# Nanobody swaps against a Sphaerotilaceae anti-sigma-factor antagonist

The target was an anti-sigma-factor antagonist from Sphaerotilaceae, possibly a single domain of it.

Target sequence: MSHVFDLPGELTIFSAAETRTALLAWLGGLPAEPEQPIELDAGQVLDIDGAGVQLLCAFSALMSRQDRAWRLVSPGDTLIQRCRTAGLSAWIDRHAGPAGTEALS

Starting nanobody, numbered sequentially like the target: QVQLQESGGGLVQAGGSLRLSCVASGRIYSSDIMVWFRQAPGKERKFVAAIQDGVTTYAESVKGRFTISRDNAKNTVHLQMNSLKPEDTAVYYCHSLTEDFEHQYWGKGTQVTVSS

Backbone model:
């Protein structure tokens, strides 16, 4: 029932498939119309590569397709910098926010 | 268009084993996510295990004791439950969802009761 999914400390090619499956299974357990926006808690993410960035982008596209509000909370400098290096500066600025703030869509 | 039917629940003593099965009556692709959830009386439904394209994931409380598997030829998903504890007592539900979340289905559930 929690609207918060905790991203793992490692979000890389070595963990992305398991993380993706866990995230999608978690989404399937949520109500169709949740009362709160979905939050991906990135506070524990210490390592991220291109596979991790692709996972986040795929999730964002899914949320947009399903018209579901969401936000990335507590992203650290490593995650932010990886997104900027991948050319996703506007994307990360749009979706990142402190916990409990309004969702950006 | 897809119906899911769980079976294999029952009463078992702590430390025992059960194997749950979920048979789908419609087309299920290997890329679809098959999930087991459980719900104890008066509590929220909780994630147990999931499988998609051979990739598995488990709730921490069941890691090392439960194994999810899939038989695509039989359109069936299994949950092997070993070293059962009274805390595992719940109705277990099979859930299927497509990767794009356009379609999802729930089974009716099967009761698992673990006595001490």
């Amino acid at each position: 029932m929690s609207h918060v999914f905790d991203l793992p400390g490692e979000l890389t090619i070595f963990s992305a498939a398991e993380t993706r499956t866990a995230l999608l299974a978690w989404l399937g357990g949520l109500p169709a119309e949740p009362e709160q926006p979905i939050e991906l808690d990135a506070g524990q993410v210490l390592d991220i590569d291109g596979a991790g960035v692709q996972l986040l982008c795929a999730f964002s596209a899914l949320m947009s397709r399903q018209d579901r509000a969401w936000r990335l909370v507590s992203p650290g400098d490593t995650l932010i910098q990886r997104c900027r290096t991948a050319g996703l500066s506007a994307w990360i600025d749009r979706h990142a926010g402190p916990a409990g703030t309004e969702a950006l869509s | 268009q897809v119906q899911l039917q769980e079976s294999g629940g029952g009463l078992v003593q702590a430390g025992g084993s059960l194997r749950l099965s979920c048979v789908a009556s419609g087309r299920i692709y290997s890329s679809d996510i098959m999930v087991w959830f459980r719900q104890a009386p008066g509590k929220e439904r909780k994630f147990v295990a999931a499988i998609q394209d051979g990739v598995t994931t488990y709730a921490e409380s069941v890691k090392g004791r439960f194994t999810i598997s899939r038989d695509n030829a039989k359109n069936t998903v299994h949950l092997q439950m070993n070293s059962l504890k009274p805390e595992d007592t719940a109705v277990y539900y099979c859930h299927s969802l497509t990767e794009d979340f356009e379609h999802q289905y729930w089974g009716k559930g099967t009761q698992v009761t673990v006595s001490s």

All structures and binding outcomes here came from computational prediction, and none was measured in an experiment.

## Trial 1: Ile33Phe

In the starting design, which served as the first baseline, CDR1 residue Ile33 rested against target Leu24. Ile33Phe was predicted to be unfavorable for binding, and it was dropped. The variant could not be placed reliably on the target, so its contacts were unknown. A rigid ring may have been too bulky beside that leucine.

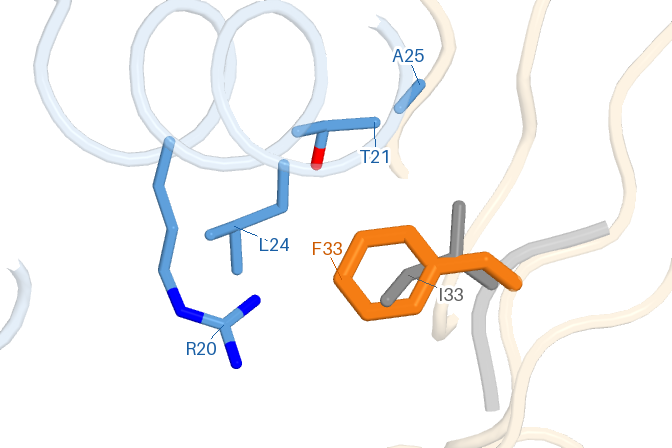
Ile33Phe near target Arg20, Thr21, Leu24 and Ala25, with the old side chain gray, the new one orange and target residues blue. Here and below, any dashes link polar atoms that lie close in one sampled model; only those that persist from model to model count as bonds in the text.

## Trial 2: Thr57Val

Thr57, in CDR2, lay against Thr21 and Ala22 on a target helix. The Thr57Val variant was predicted to bind much more strongly and became the baseline. Val57 kept those contacts and reached target Glu18. Nanobody Gln52 settled against target Thr21, while framework Arg45 lost its hydrogen bond to the backbone of target Gly29. Valine has threonine's shape with a methyl replacing the hydroxyl, so it likely covered this small patch without the cost of burying a polar group.

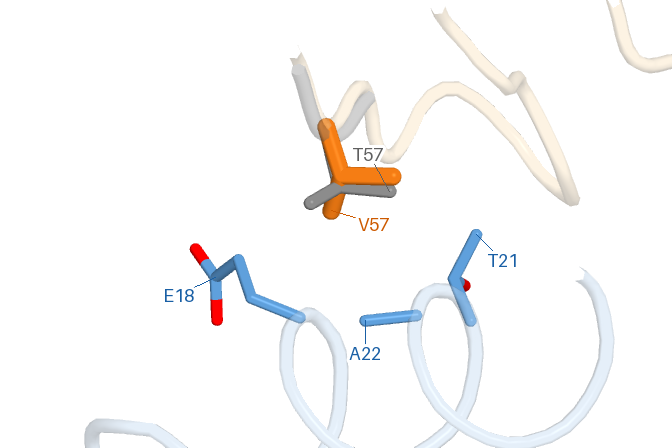
Thr57Val beside target Glu18, Thr21 and Ala22.

## Trial 3: Gln52Pro + Leu97Ile

Gln52, in CDR2, hydrogen-bonded to target Arg20 and Thr21, and CDR3 residue Leu97 leaned on target Gly28. The pair was expected to weaken the complex greatly and was discarded. No dependable pose emerged. Proline cannot make glutamine's side-chain hydrogen bonds and restricts the backbone, which made it a plausible cause, but the two swaps were not tested separately.

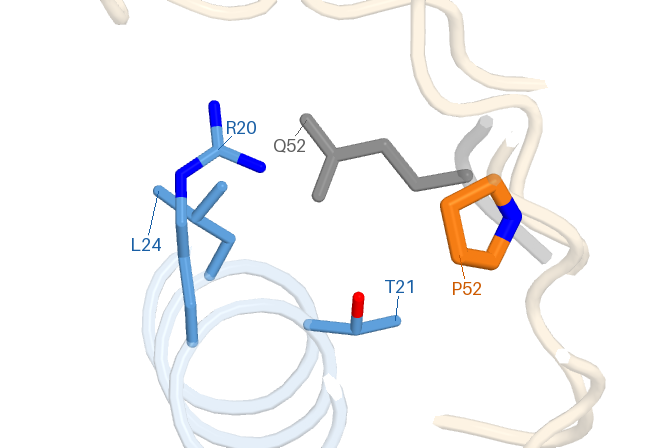
Gln52Pro with target Arg20, Thr21 and Leu24.

## Trial 4: Phe101Ile

The ring of Phe101, in CDR3, touched target Leu24, Leu27, Gly28, Leu62 and Gln66. Phe101Ile was computed to be favorable for binding and entered the baseline. Ile101 retained only the contacts with Leu27, Leu62 and Gln66. Since it did better while touching less, an aliphatic side chain probably fitted among these target leucines more comfortably than a flat ring.

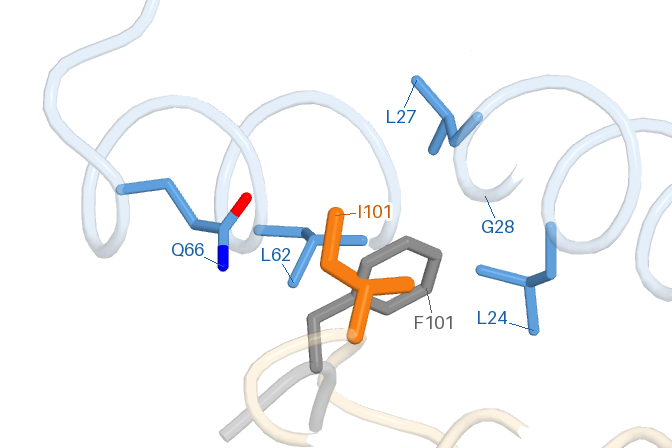
Phe101Ile among target Leu24, Leu27, Gly28, Leu62 and Gln66.

## Trial 5: Val35Ala + Val57Met

Val35, in CDR1, sat against target Ala25, and Val57 covered target Glu18, Thr21 and Ala22. The double variant was predicted to bind far less strongly, so both valines stayed. Its position on the target was uncertain. Alanine may have left a gap, or the long methionine may have crowded the helix; the trial could not distinguish these possibilities.

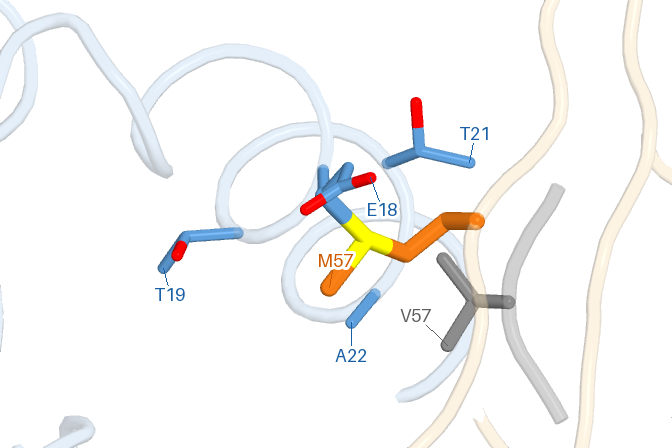
Val57Met near target Glu18, Thr19, Thr21 and Ala22.

## Trial 6: Glu99Asp + Glu102Ile

In CDR3, Glu99 formed a salt bridge with target Arg20, while Glu102 only grazed target Gln66. These swaps were expected to leave the complex about as stable as before and were not adopted. The shorter Asp99 lost the salt bridge and just brushed target Leu24, and Ile102 remained at the fringe of Gln66. The salt bridge therefore seemed to contribute little, as is common where water competes for the charges, unless the second swap offset its loss.

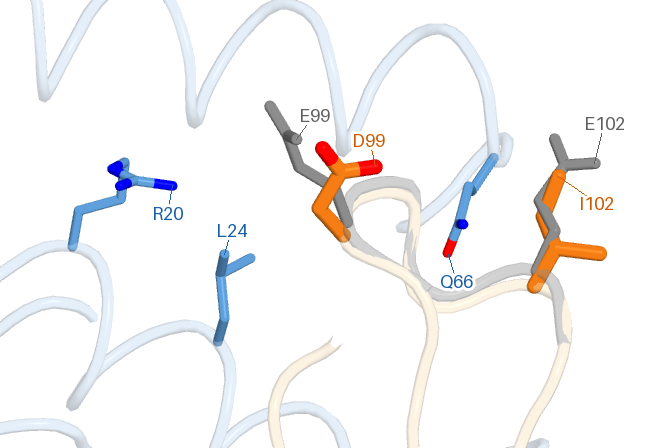
Glu99Asp + Glu102Ile with target Arg20, Leu24 and Gln66.

## Trial 7: Val55Glu

Val55, in CDR2, made close contact with target Ala17 and Glu18. Val55Glu was strongly unfavorable for predicted binding and was rejected. The variant had no trustworthy pose. The swap likely removed a nonpolar contact while bringing a negative charge close to the target's own Glu18.

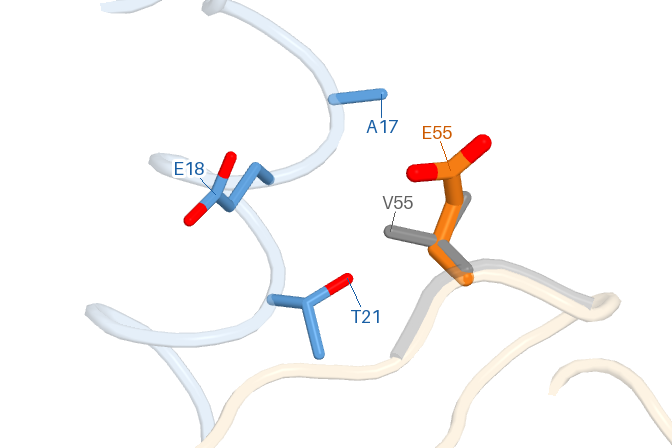
Val55Glu near target Ala17, Glu18 and Thr21.

## Trial 8: Val35Ile + Glu99Val

Val35 still touched target Ala25, and Glu99 still paired with target Arg20. The Val35Ile + Glu99Val variant was predicted to bind less strongly, and the baseline stood. Ile35 stayed on Ala25, but Val99 made only glancing contact with target Arg20, Leu24 and Leu62. Nanobody Ile33 lost its contact with Ala25, and nanobody His95 gained contact and a hydrogen bond with the backbone of target Gly28.

Losing the salt bridge had been tolerated in trial 6, so that alone was an incomplete explanation. Crowding by Ile35 or the complete loss of charge at position 99 may have mattered.

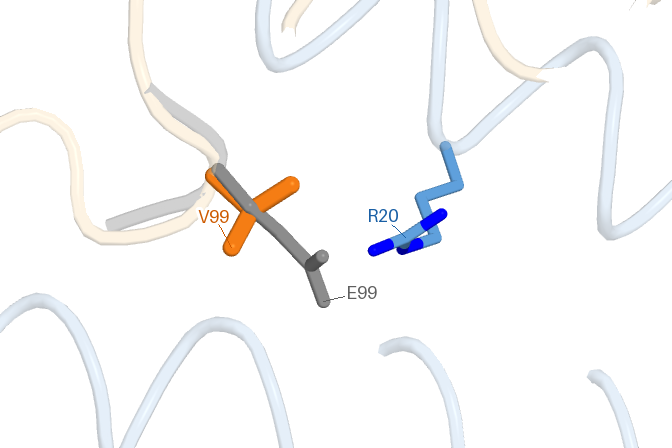
Glu99Val beside target Arg20.

## Trial 9: Ile101Tyr

Ile101 nestled against target Leu27, Leu62 and Gln66. Ile101Tyr was expected to weaken the complex severely and was not kept. Of those partners, Tyr101 reached only Leu62. The large ring with its polar tip apparently did not settle into the site that isoleucine had occupied.

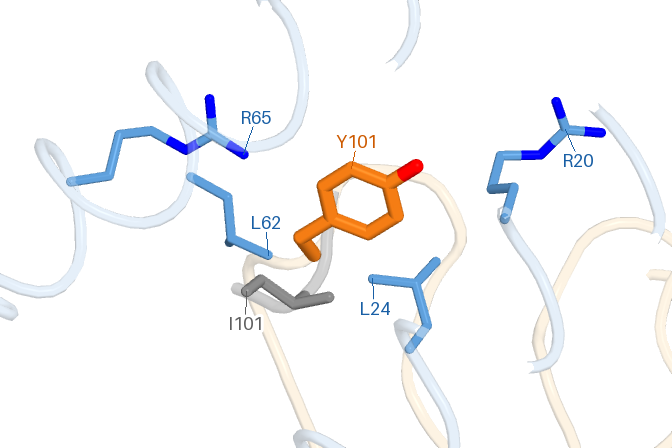
Ile101Tyr with target Arg20, Leu24, Leu62 and Arg65, the old binder superimposed on the new pose.

## Trial 10: Val57Pro

Val57 lay over target Glu18, Thr21 and Ala22. Val57Pro was roughly neutral for predicted binding, and valine remained in the baseline. Pro57 touched Thr21 and Ala22 but not Glu18. Elsewhere, nanobody Phe37 met target Met1, and nanobody Trp106 met target Gly29. Proline and valine are both compact and nonpolar, which suggested that these properties mattered more here than the exact shape.

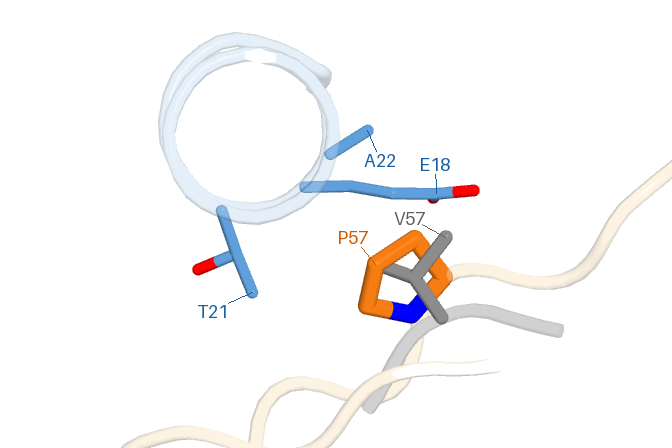
Val57Pro beside target Glu18, Thr21 and Ala22.

## Trial 11: Ile33Val + Leu97Glu

Ile33 contacted target Leu24 and Ala25, and Leu97 lay against target Gly28. The variant carrying both swaps was predicted to bind much less strongly and was set aside. No credible bound arrangement was found. Glycine leaves the helix backbone exposed, and a carboxylate pressed against it would shed water while facing carbonyl oxygens to which it cannot donate a hydrogen bond. That was a possible cause, though this trial alone did not separate the swaps.

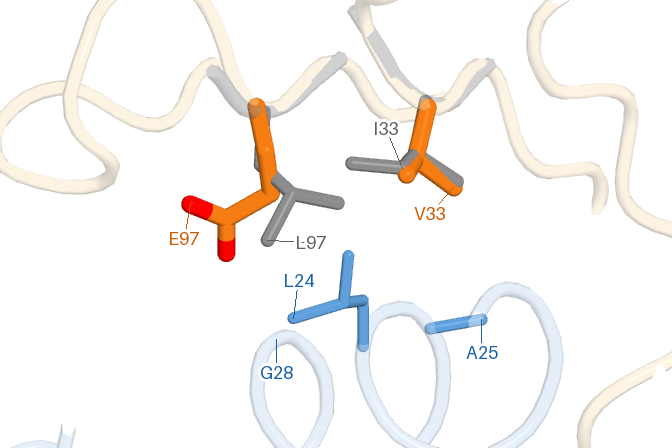
Ile33Val + Leu97Glu with target Leu24, Ala25 and Gly28, the variant superimposed on the earlier design's pose.

## Trial 12: Ile33Val + Leu97His

The same residues were changed again: Ile33 on target Leu24 and Ala25, and Leu97 on target Gly28. This combination was expected to strengthen the complex, and it became the baseline. Val33 preserved isoleucine's contacts. His97 touched Gly28 and Leu24 and hydrogen-bonded to the Leu24 backbone. Nanobody Phe37 and His95 gained contacts with target Met1 and Gly28, respectively, while Ile101 lost target Gln66.

This variant differed from that of trial 11 only at position 97, so histidine was clearly preferred to glutamate, probably because it could donate a hydrogen bond to the helix. How much Val33 added to the gain over the previous baseline remained unknown.

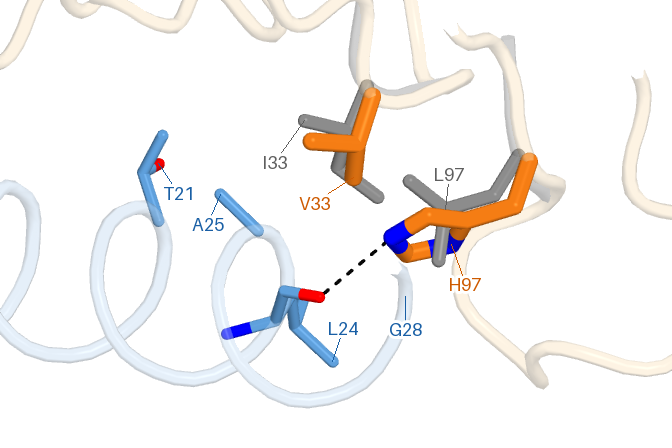
Ile33Val + Leu97His with target Thr21, Leu24, Ala25 and Gly28.

## Trial 13: Ile101Tyr

In the updated baseline, Ile101 touched target Leu27 and Leu62. Here Ile101Tyr was computed to be unfavorable for binding, though less so than in trial 9, and isoleucine stayed. Tyr101 contacted target Leu24, Leu27, Gly28, Leu62 and Gln66 and hydrogen-bonded to the backbones of Leu24 and Gly28. The added contacts did not explain the result. As with phenylalanine, a ring may have reached widely while fitting poorly.

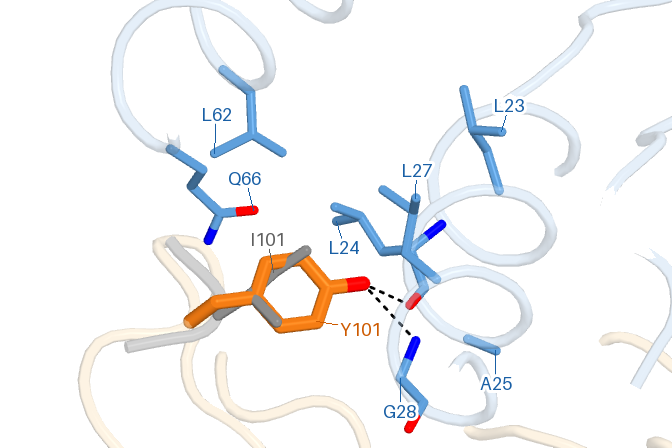
Ile101Tyr among target Leu23, Leu24, Ala25, Leu27, Gly28, Leu62 and Gln66.

## Trial 14: Val33Tyr

Val33 rested against target Leu24 and Ala25. The Val33Tyr variant was predicted to bind less strongly and was dropped. Tyr33 kept both contacts, reached target Thr21 and hydrogen-bonded to target Arg20. However, nanobody Gln52 lost its hydrogen bond to Thr21, Val55 shifted from target Ala17 toward Thr21, and Ile101 lost target Leu62. The ring seemed to gain its contacts at its neighbors' expense, consistent with the poor showing of phenylalanine here.

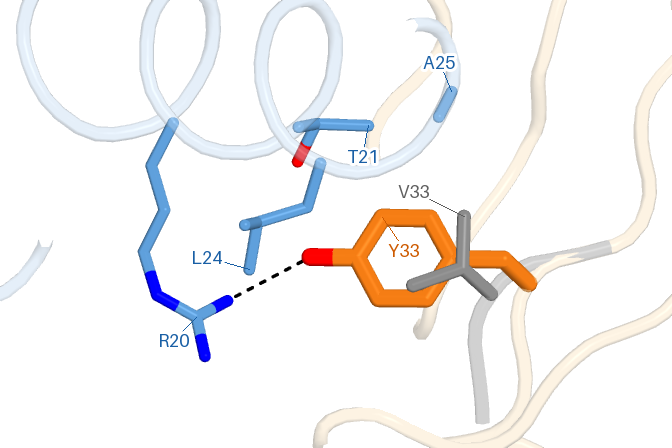
Val33Tyr near target Arg20, Thr21, Leu24 and Ala25.

## Trial 15: Glu102Arg

Glu102 made only marginal contact with target Gln66. Glu102Arg was expected to leave the strength of the complex essentially unchanged and was not carried forward. Arg102 likewise skimmed Gln66, and nanobody Ile101 lost contact with target Leu62. Tolerance of a charge reversal, together with the isoleucine in trial 6, suggested that position 102 faced mostly solvent.

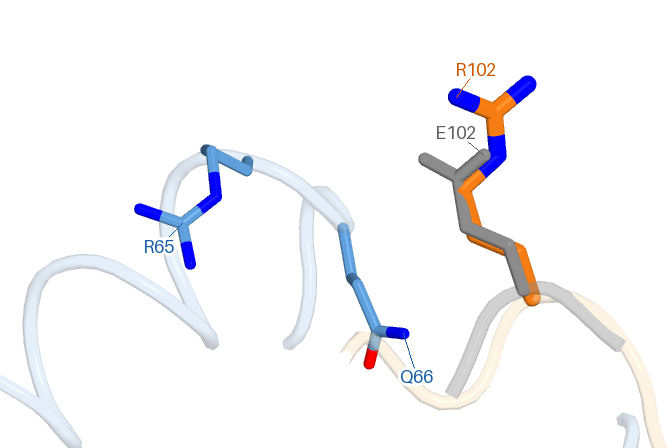
Glu102Arg near target Arg65 and Gln66.

## Trial 16: Ile101Leu

Ile101 lay against target Leu27 and Leu62. Ile101Leu was predicted to be favorable for binding and joined the baseline. Leu101 held both leucines and restored the contact with target Gln66. Leucine has the same size as isoleucine but branches farther from the backbone, which probably let it fill the site better without the bulk of a ring.

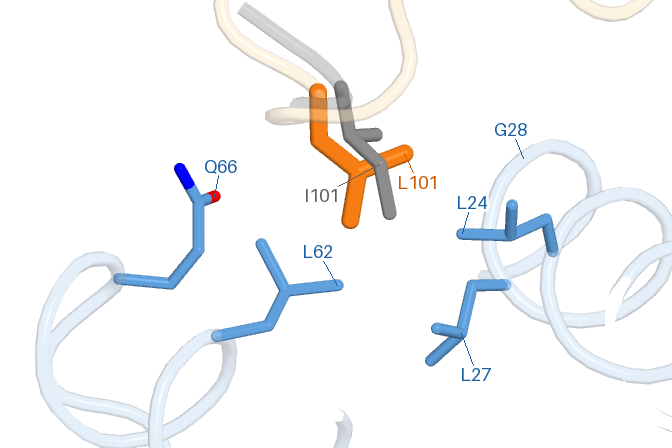
Ile101Leu among target Leu24, Leu27, Gly28, Leu62 and Gln66.

## Trial 17: Asp100Phe

Asp100, in CDR3, hydrogen-bonded to target Gln66 through its backbone. The Asp100Phe variant was predicted to bind about as strongly, so the baseline was retained. Phe100 kept the backbone bond and leaned on target Arg65. Nanobody Glu102 traded a hydrogen bond with Gln66 for a salt bridge with Arg65, and His97 lost contact with target Gly28. The gains and losses may have canceled, and the backbone bond evidently did not require aspartate.

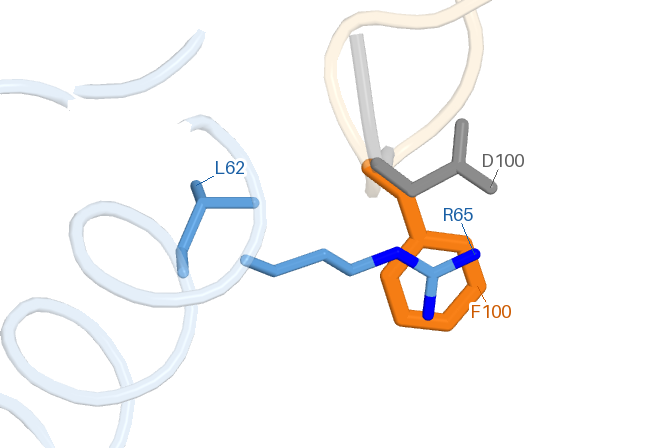
Asp100Phe near target Leu62 and Arg65.

## The final design

The best design was the baseline from trial 16, which differed from the start by Ile33Val + Thr57Val + Leu97His + Phe101Leu. It was predicted to bind much more strongly than the starting nanobody, with a confidently modelled interface.

Final sequence: QVQLQESGGGLVQAGGSLRLSCVASGRIYSSDVMVWFRQAPGKERKFVAAIQDGVTVYAESVKGRFTISRDNAKNTVHLQMNSLKPEDTAVYYCHSHTEDLEHQYWGKGTQVTVSS

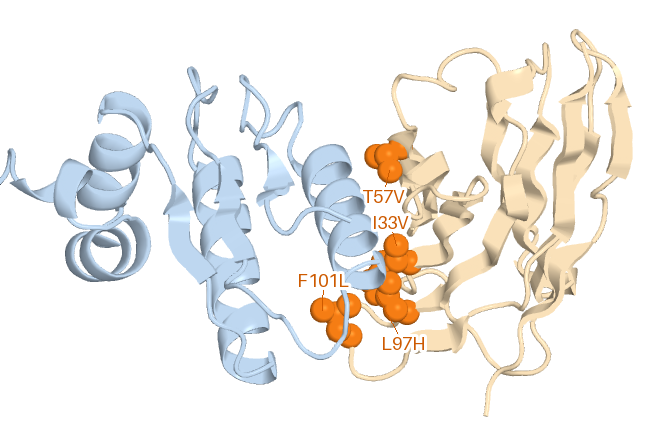
The whole final complex, with the target pale blue, the nanobody pale orange and the side chains that differ from the start as orange spheres.

## What the target wanted from a binder

The predictions favored compact, mostly nonpolar side chains along the target helix from Ala17 to Gly29. Nanobody Val55 and Val57 covered its Ala17 to Ala22 stretch, with Thr57Val giving the largest predicted gain and proline serving about as well as valine. Val33 and Val35 covered target Leu24 and Ala25. At nanobody position 101, facing target Leu27, Leu62 and Gln66, leucine was preferred to isoleucine, and isoleucine to either aromatic residue tried.

The favored design also placed hydrogen-bonding groups where they had partners: His97 at the backbone of target Leu24, and Gln52 at target Arg20 and Thr21. Framework Phe37, Glu44, Arg45 and Phe47 added contacts around target Met1, Ala25 and Gly29 but were never varied. Nanobody positions 100 and 102 were permissive, and the salt bridge from Glu99 appeared dispensable with aspartate there.

The predictions argued against phenylalanine or tyrosine at nanobody positions 33 and 101, and against glutamate at 55 and 97. Gln52Pro, Leu97Ile, Val35Ala, Val35Ile, Val57Met and Glu99Val appeared only in unfavorable pairs, so each remained suspect without being individually implicated. Overall, a close fit seemed to count for more than touching additional target residues.